Fitting a minibinder to a helix and loop site on acylphosphatase

A protein surface that mixes greasy side chains, charges and exposed backbone poses a chemical problem: a binder has to cover the nonpolar parts while repaying any polar group that it deprives of water. The target here, an acylphosphatase from Apocrita, offered such a surface, formed by two helices and nearby loops. The binder was a helical minibinder of 90 residues.

Target sequence: MQAVDDPLCREPLISVEFEVFGKVQGVYFPKYVKDICLQLKICGWVKNSKTGTILGKMQGPRALVDQMAQWLTSVGSPGSEIHHCEFTNWETVTKQQYQGFMIRF

Starting binder sequence: QEEEEQRERERRLLEALEALRRRIERFERKNKENEKKRRMARSFLKQADALIKFFKRYRRSGKMSSTTLKFLWLMVFFELKSFRKAFISQ

The two are predicted to dock like this:
């Protein structure tokens, strides 16, 4: 358990799924997602989809998940062109459900 | 005063990126007879060049927010850490 110490004083833990559309594959996008999420103590996974998008799921404190969502929408990996980003299945969770952050294939 | 601090942070980031690129380039030259090391160094050079172009695009646009700059610093930090791990600790 990282980032929280007392439920009464804690920021809620948020889980969300994301899909990034654009020229986003072949530009090390999953590597940057993993590295940034690990630094922010966000758990989850990311992968290149078969339809040419970046798919994933992330869980962490709301403020940090919001920061990561901003990177996914507005910054991206060097060389990427982000056209659109969708965030679905927002939910509050009681604990992070993944060990670290992983690139899936 | 905040604008001058922001521009100094921007200058320091570009300096760090250029320094990183120079270190990788020197390593590539020193290892030109080791094809595996040369190939890996070229990969790091491509990433450094991409980051430099990325930074210059944001600076030129006038849209370098404090948040964007923090993310660019973090991305530079990861490239430096990866490079040190691949080549200096061996």
């Amino acid at each position: 358990m990282q980032a929280v110490d007392d439920p009464l004083c804690r920021e809620p833990l948020i889980s969300v799924e994301f899909e990034v559309f654009g020229k986003v594959q072949g530009v090390y996008f999953p590597k940057y997602v993993k590295d940034i999420c690990l630094q922010l103590k966000i758990c989850g996974w990311v992968k290149n989809s078969k339809t040419g998008t970046i798919l994933g799921k992330m869980q962490g404190p709301r403020a940090l998940v919001d920061q990561m969502a901003q990177w996914l929408t507005s910054v991206g990996s060097p060389g990427s062109e982000i056209h659109h980003c969708e965030f679905t299945n927002w939910e509050t969770v009681t604990k992070q459900q993944y060990q670290g952050f992983m690139i899936r294939f | 005063q905040e604008e001058e601090e922001q521009r100094e942070r921007e200058r320091r980031l570009l300096e760090a990126l250029e320094a990183l690129r120079r270190r990788i380039e020197r390593f590539e030259r020193k290892n030109k007879e080791n094809e595996k090391k040369r190939r890996m160094a070229r990969s790091f050079l491509k990433q450094a060049d991409a980051l430099i172009k990325f930074f210059k695009r944001y600076r030129r646009s006038g849209k370098m927010s404090s948040t964007t700059l923090k993310f660019l610093w973090l991305m530079v930090f990861f490239e430096l850490k990866s490079f040190r791990k691949a080549f200096i600790s061996q």

All structures and outcomes described here were computed, and none was tested by experiment.

At the start, the binder's second helix laid Gln47 against target Tyr28 and Tyr32, and Leu51, Phe54 and Tyr58 along the target stretch from Ser74 to Pro78. Its third helix brought Phe71, Leu74, Met75, Phe78 and Glu79 to the target's helices, with Glu79 forming a salt bridge to Lys31 and a hydrogen bond to Tyr32. Each variant was built on the working design, the best found up to that point, and compared with it.

The first variant combined Gln47→Val with Met75→Tyr and was predicted to be strongly deleterious. Binder Gln47 had rested on target Tyr28 and hydrogen bonded to Tyr32, while Met75 had lain against Tyr32 and Pro78. The variant could not be placed reliably on the target. Valine cannot make that hydrogen bond and tyrosine may be too bulky, but either mutation could have been responsible.

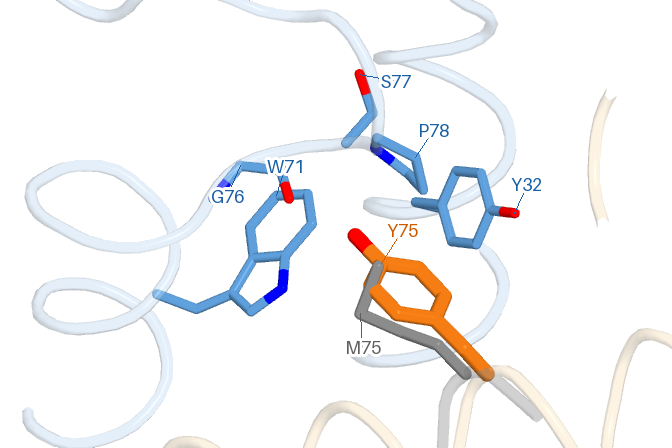
Met75→Tyr laid onto the earlier pose near target Tyr32, Trp71 and Pro78, with the old side chain gray, the new one orange and target residues blue. Each close-up shows one of several predicted models, with close polar atoms joined by dashes; the description keeps to bonds found in a majority of the models.

Phe71→Leu with Met75→Asn was predicted to be very harmful. Binder Phe71, in the third helix, had covered target Gln67 and Trp71. The pair replaced an aromatic ring with a smaller group and put a polar amide where methionine had been, plausibly eroding the nonpolar contact. No trustworthy binding pose emerged.

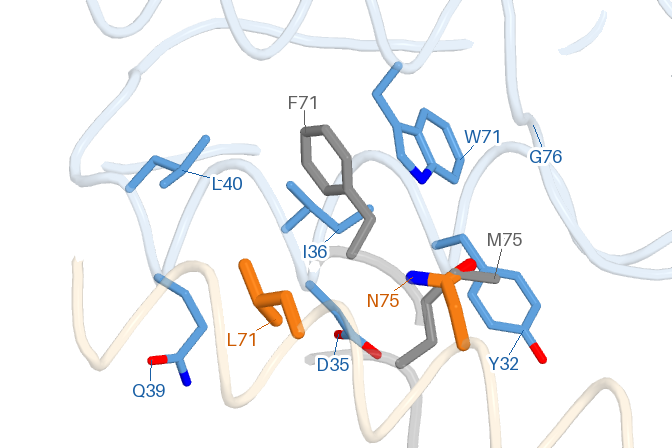
Met75→Asn and Phe71→Leu near target Tyr32, Ile36 and Trp71.

Met75→Leu alone was predicted to be severely damaging. The position of the binder again became uncertain, although leucine is about as large and greasy as methionine. The inference was that shape mattered: a flexible, unbranched chain may fit between target Tyr32 and Pro78 where a forked one cannot.

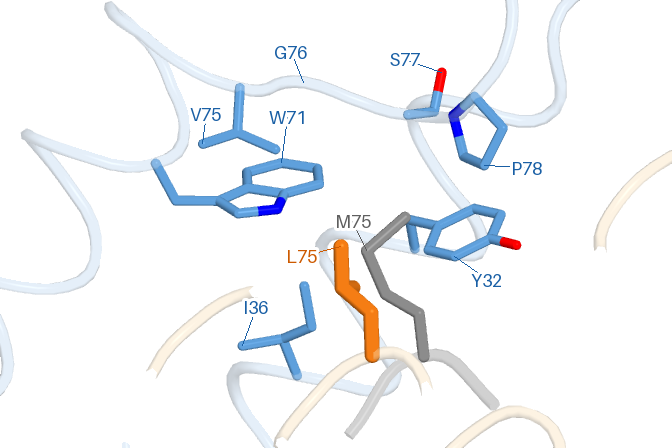
Met75→Leu among target Tyr32, Trp71 and Pro78.

Phe54→Lys, in the second helix, was predicted to be highly beneficial. The phenylalanine had lain across the target from Val75 to Pro78. Lysine kept contact with Pro78 and added hydrogen bonds to the backbone of Val75, Ser77 and Ser80. Backbone carbonyls in a loop often lack partners, so an ammonium group on a long stalk probably served them better than a ring that could only cover them. This variant became the working design.

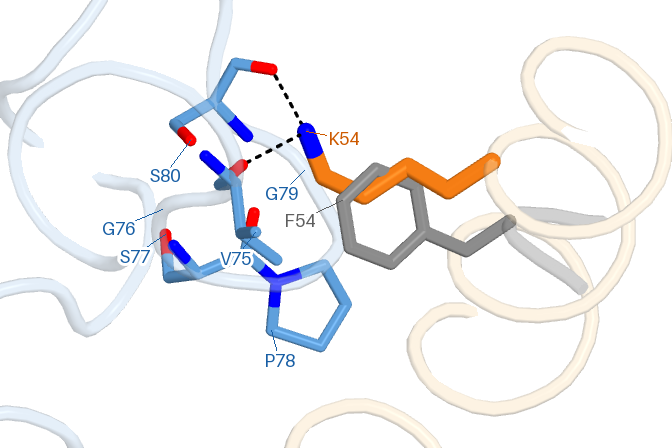
Phe54→Lys beside the target segment from Val75 to Ser80.

A large deleterious effect was predicted for Leu51→Lys with Glu79→Gln. Binder Leu51 had leaned on target Pro78, and Glu79, by now without its salt bridge, had hydrogen bonded to Tyr32. No dependable pose was found. A charge beside the proline could have been costly, as could a weaker acceptor for the tyrosine hydroxyl, and the two were not separated.

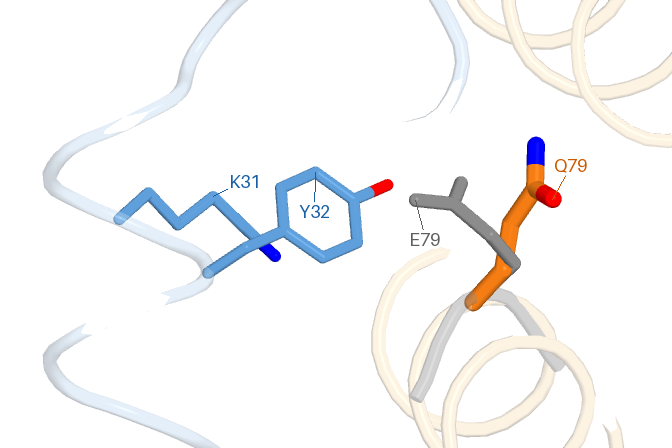
Glu79→Gln laid onto the earlier pose near target Lys31 and Tyr32.

Met75→Thr together with Phe78→Lys was predicted to be highly damaging. In the working design, binder Met75 reached target Tyr32, Trp71 and Pro78, and Phe78 sat on Asp35 and Ile36. The variant had no convincing placement. Lysine might in principle have paired with Asp35, but the two mutations together removed much of the third helix's nonpolar surface.

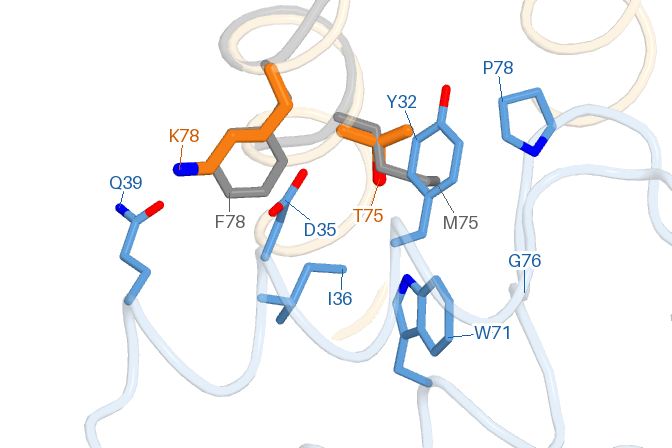
Met75→Thr and Phe78→Lys near target Tyr32, Asp35, Ile36 and Trp71.

Thr67→Asp with Phe71→Leu was predicted to be harmful. Binder Thr67 had touched target Gln70, whereas aspartate found no lasting partner. Leu71 still met target Gln67 and Trp71 but no longer reached Ile36. New contacts nearby, including binder Phe78 with target Gln39, evidently did not make up for these changes.

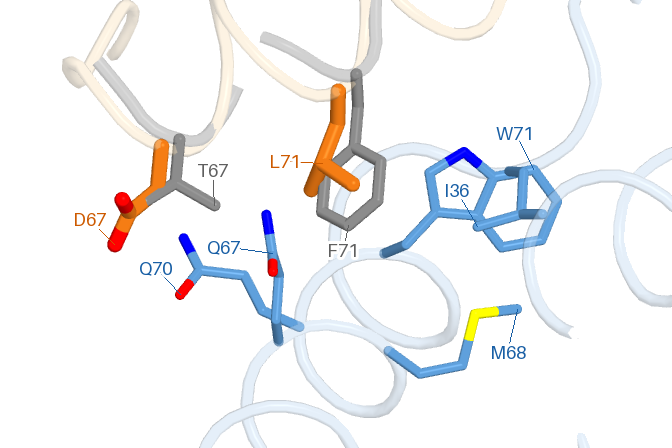
Phe71→Leu and Thr67→Asp near target Ile36, Gln67, Gln70 and Trp71.

The pairing of Lys70→Asn and Ser82→Tyr, both in the third helix, was predicted to be advantageous. Binder Ser82 had made no persistent contact, but tyrosine settled against target Lys31, Tyr32 and Asp35 and hydrogen bonded to Asp35. Meanwhile binder position 70 gave up its hydrogen bond to target Gln67, and Gln47 lost its bond to Tyr32. The tyrosine, offering both a ring and a donor, was the likelier source of the gain, though it was not tested alone. Both mutations entered the working design.

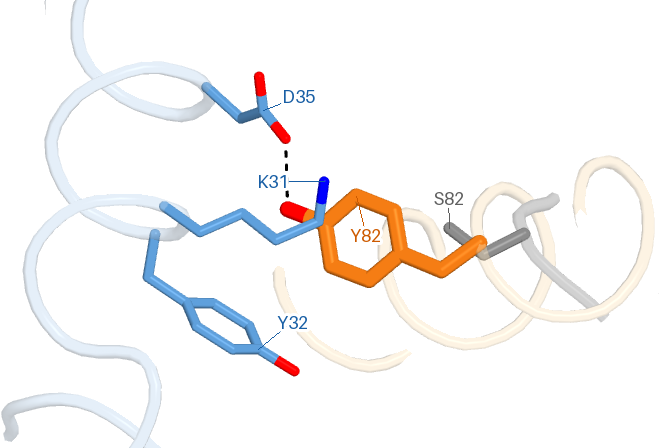
Ser82→Tyr beside target Lys31, Tyr32 and Asp35.

Glu79→Leu with Tyr82→Trp was predicted to be strongly harmful. The hydrogen bond from binder position 79 to target Tyr32 vanished, and leucine only grazed Pro78. Tryptophan kept a bond to Asp35 and reached Ile36, Trp71 and Pro78, but the whole binder had moved, with its Ser43 and Phe44 replacing Ala50 and Leu51 on target Pro78. Wider contact by one residue did not mean a better interface.

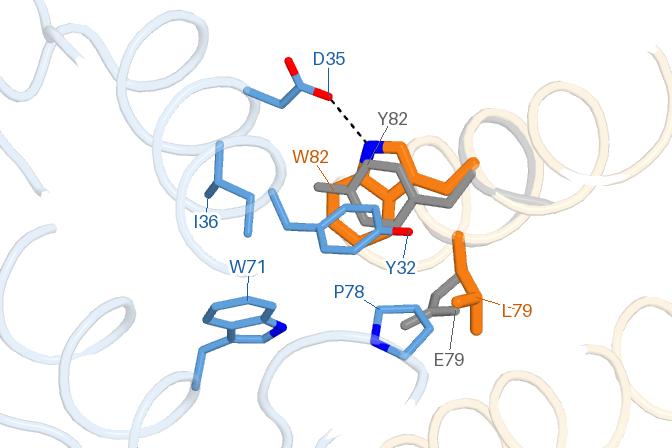
Tyr82→Trp and Glu79→Leu near target Tyr32, Asp35, Trp71 and Pro78, with the old binder laid onto the new pose.

Tyr58→Phe with Lys81→Arg was predicted to be helpful. Binder Tyr58, in the second helix, had hydrogen bonded to the backbone of target Ser74, and phenylalanine instead lay against Val75. Neither lysine nor arginine at binder position 81 held onto the target. Nonpolar packing may have been worth more here than a hydrogen bond competing with water, although an indirect contribution from arginine remained possible. The working design took on both.

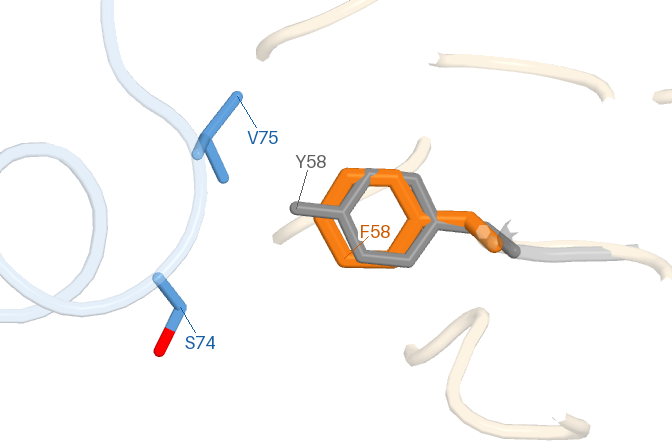
Tyr58→Phe beside target Ser74 and Val75.

For Glu28→Val with Glu79→Leu, the prediction was a severely deleterious change. Binder position 28, in the first helix, made no stable target contact before or after. Leu79 again lacked the bond to target Tyr32, and the binder slipped as before, pulling its Gln47 off target Tyr28. Because this happened with Tyr82 intact, suspicion fell on the loss of Glu79.

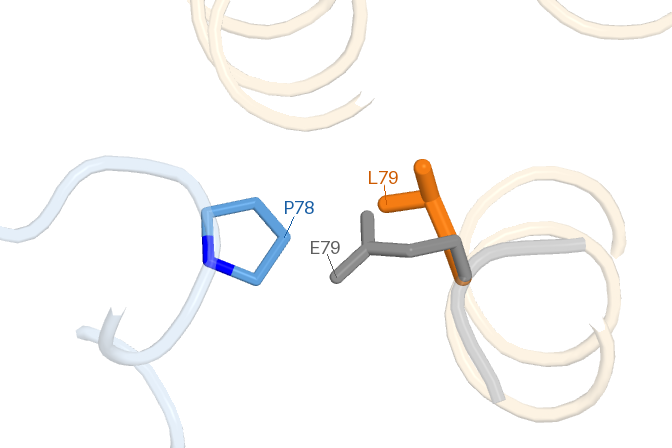
Glu79→Leu near target Pro78, with the old binder laid onto the new pose.

Leu74→Ile with Met75→Asn was predicted to be damaging. Binder Ile74 kept contact with target Ile36 but lost Gln39. Asn75 stayed against target Tyr32 and hydrogen bonded to Trp71 and the Gly76 backbone, yet gave up methionine's packing on Trp71 and Pro78. The new polar bonds apparently did not repay the lost nonpolar contact.

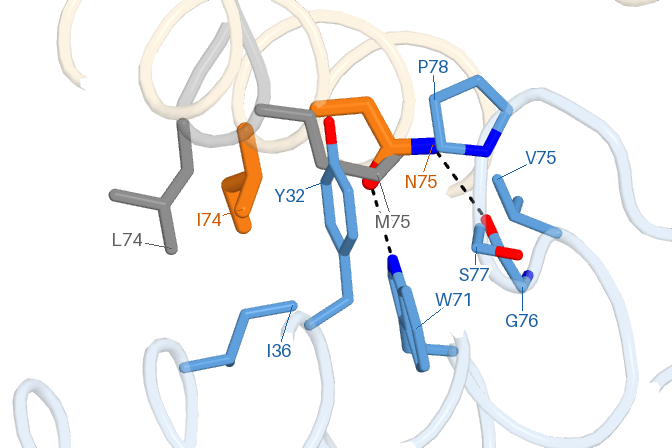
Met75→Asn and Leu74→Ile near target Tyr32, Ile36, Trp71 and Gly76.

Met40→Leu was predicted to be neutral. Neither side chain at this second-helix position engaged the target, which fitted the outcome, although binder Met75 did lose its contact with target Pro78. The mutation was not kept.

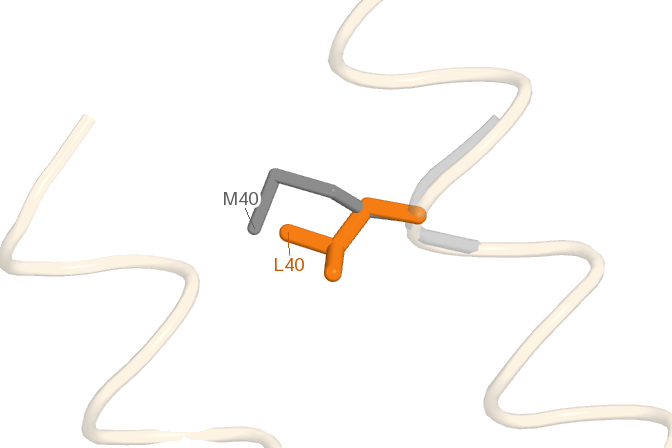
Met40→Leu, with no target residue close enough to be drawn.

Met75→Asn with Phe78→Ile was predicted to be very damaging. Binder Asn75 made the same hydrogen bonds as before, and Ile78 retained target Asp35 and Ile36 while adding Tyr32. Elsewhere, binder Phe71 came away from target Ile36, and Leu74 from Gln39. The share due to the isoleucine was unclear.

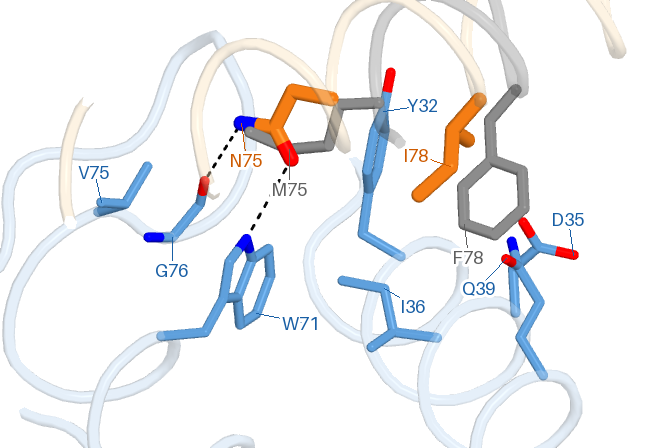
Met75→Asn and Phe78→Ile near target Tyr32, Asp35, Ile36 and Trp71.

On its own, Met75→Asn was predicted to be strongly deleterious. Asparagine touched target Tyr32 and Pro78 and bonded to Trp71 and the Gly76 backbone, while binder Ala50 left Pro78 and Phe71 left Ile36. A short amide probably filled this pocket poorly and was costly to strip of water. The contacts did not explain why the penalty had been milder alongside Leu74→Ile.

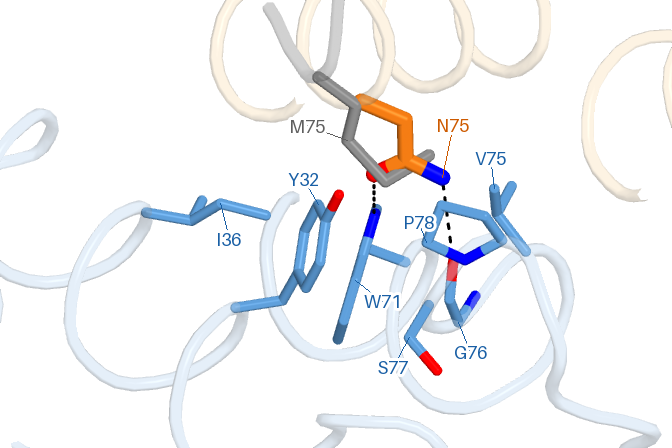
Met75→Asn among target Tyr32, Trp71, Gly76 and Pro78.

Glu79→Leu with Lys85→Glu was predicted to be highly harmful. Binder Lys85 had been free of the target, and glutamate merely brushed target Lys31 despite its opposite charge. Leu79 had no stable contact in place of the bond to Tyr32, and the binder shifted once more. The recurrence with different partner mutations suggested that Glu79 helped hold the pose.

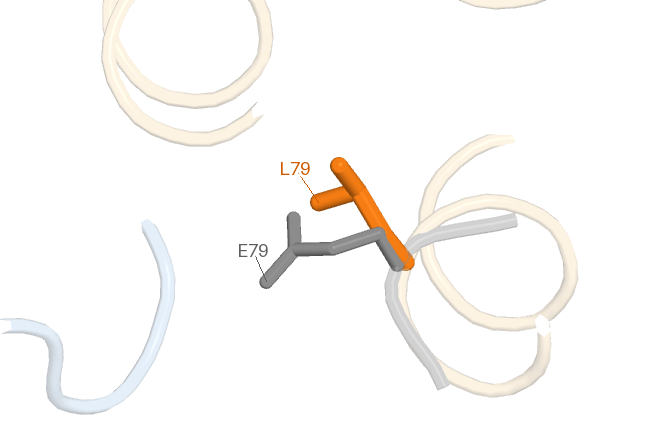
Glu79→Leu with the old binder laid onto the new pose and no target residue close enough to be drawn.

Lys54→Ile with Tyr82→Trp was predicted to be deleterious. Isoleucine could not reproduce lysine's hydrogen bonds to the target backbone and met only target Gln70. Tryptophan kept the bond to target Asp35 but lost Lys31, and the binder moved even with Glu79 present. The result fitted a need for a donor at binder position 54, though the larger ring may also have contributed.

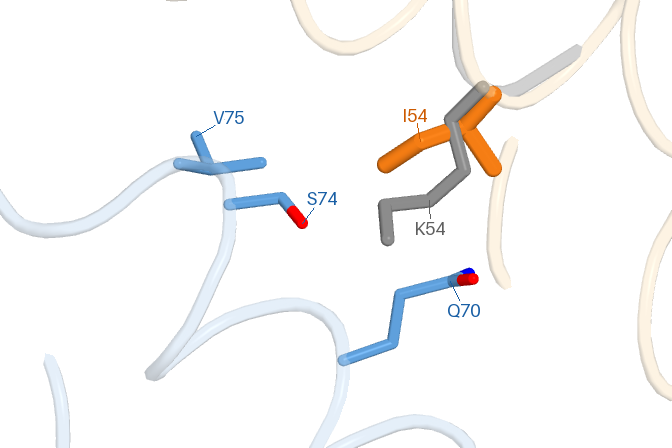
Lys54→Ile near target Gln70, Ser74 and Val75, with the old binder laid onto the new pose.

Ala50→Arg was predicted to be tolerated, with no clear gain. Binder Ala50, in the second helix, had touched target Pro78, and arginine extended that contact to Gly79 without forming a hydrogen bond. There seemed to be room at this edge but little reward for filling it, and alanine stayed.

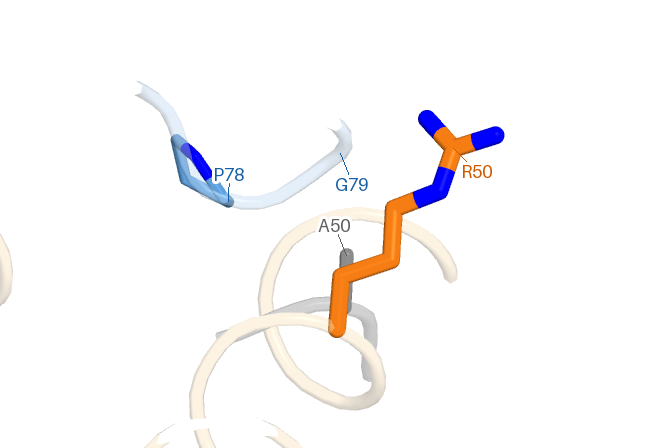
Ala50→Arg beside target Pro78 and Gly79.

The best design overall carried Phe54→Lys, Tyr58→Phe, Lys70→Asn, Lys81→Arg and Ser82→Tyr. It was predicted to be far better than the starting binder, with a confidently modelled interface.

Final binder sequence: QEEEEQRERERRLLEALEALRRRIERFERKNKENEKKRRMARSFLKQADALIKKFKRFRRSGKMSSTTLNFLWLMVFFELRYFRKAFISQ

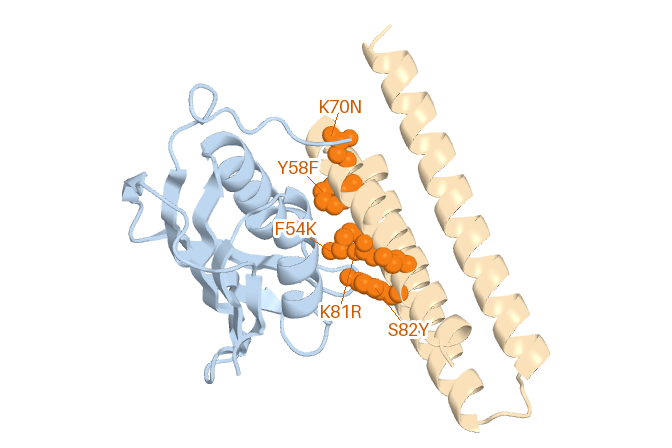
The final complex, with the target pale blue, the binder pale orange and the side chains that differ from the start as orange spheres.

The predictions favored a nonpolar center bordered by well-placed polar groups. The strongest evidence, from single mutations, supported lysine at binder position 54, donating to the backbone of target Val75, Ser77 and Ser80, and methionine at position 75, fitted among target Tyr32, Trp71 and Pro78. Paired mutations pointed less directly to glutamate at binder position 79 for target Tyr32, tyrosine at 82 for target Lys31, Tyr32 and Asp35, and phenylalanine at 58 for target Val75. Binder Leu51 on target Pro78, and Phe71, Leu74 and Phe78 around target Ile36, supplied the surrounding nonpolar packing, while Gln47 rested on target Tyr28.

The predictions argued against branched or short polar replacements for binder Met75 and, more tentatively, against a nonpolar residue at 54, loss of the carboxylate at 79, a smaller side chain at 71 or tryptophan at 82. They favored hydrogen bonds along the target's loop backbone and at the rim of the site, provided the greasy fit at its center was preserved.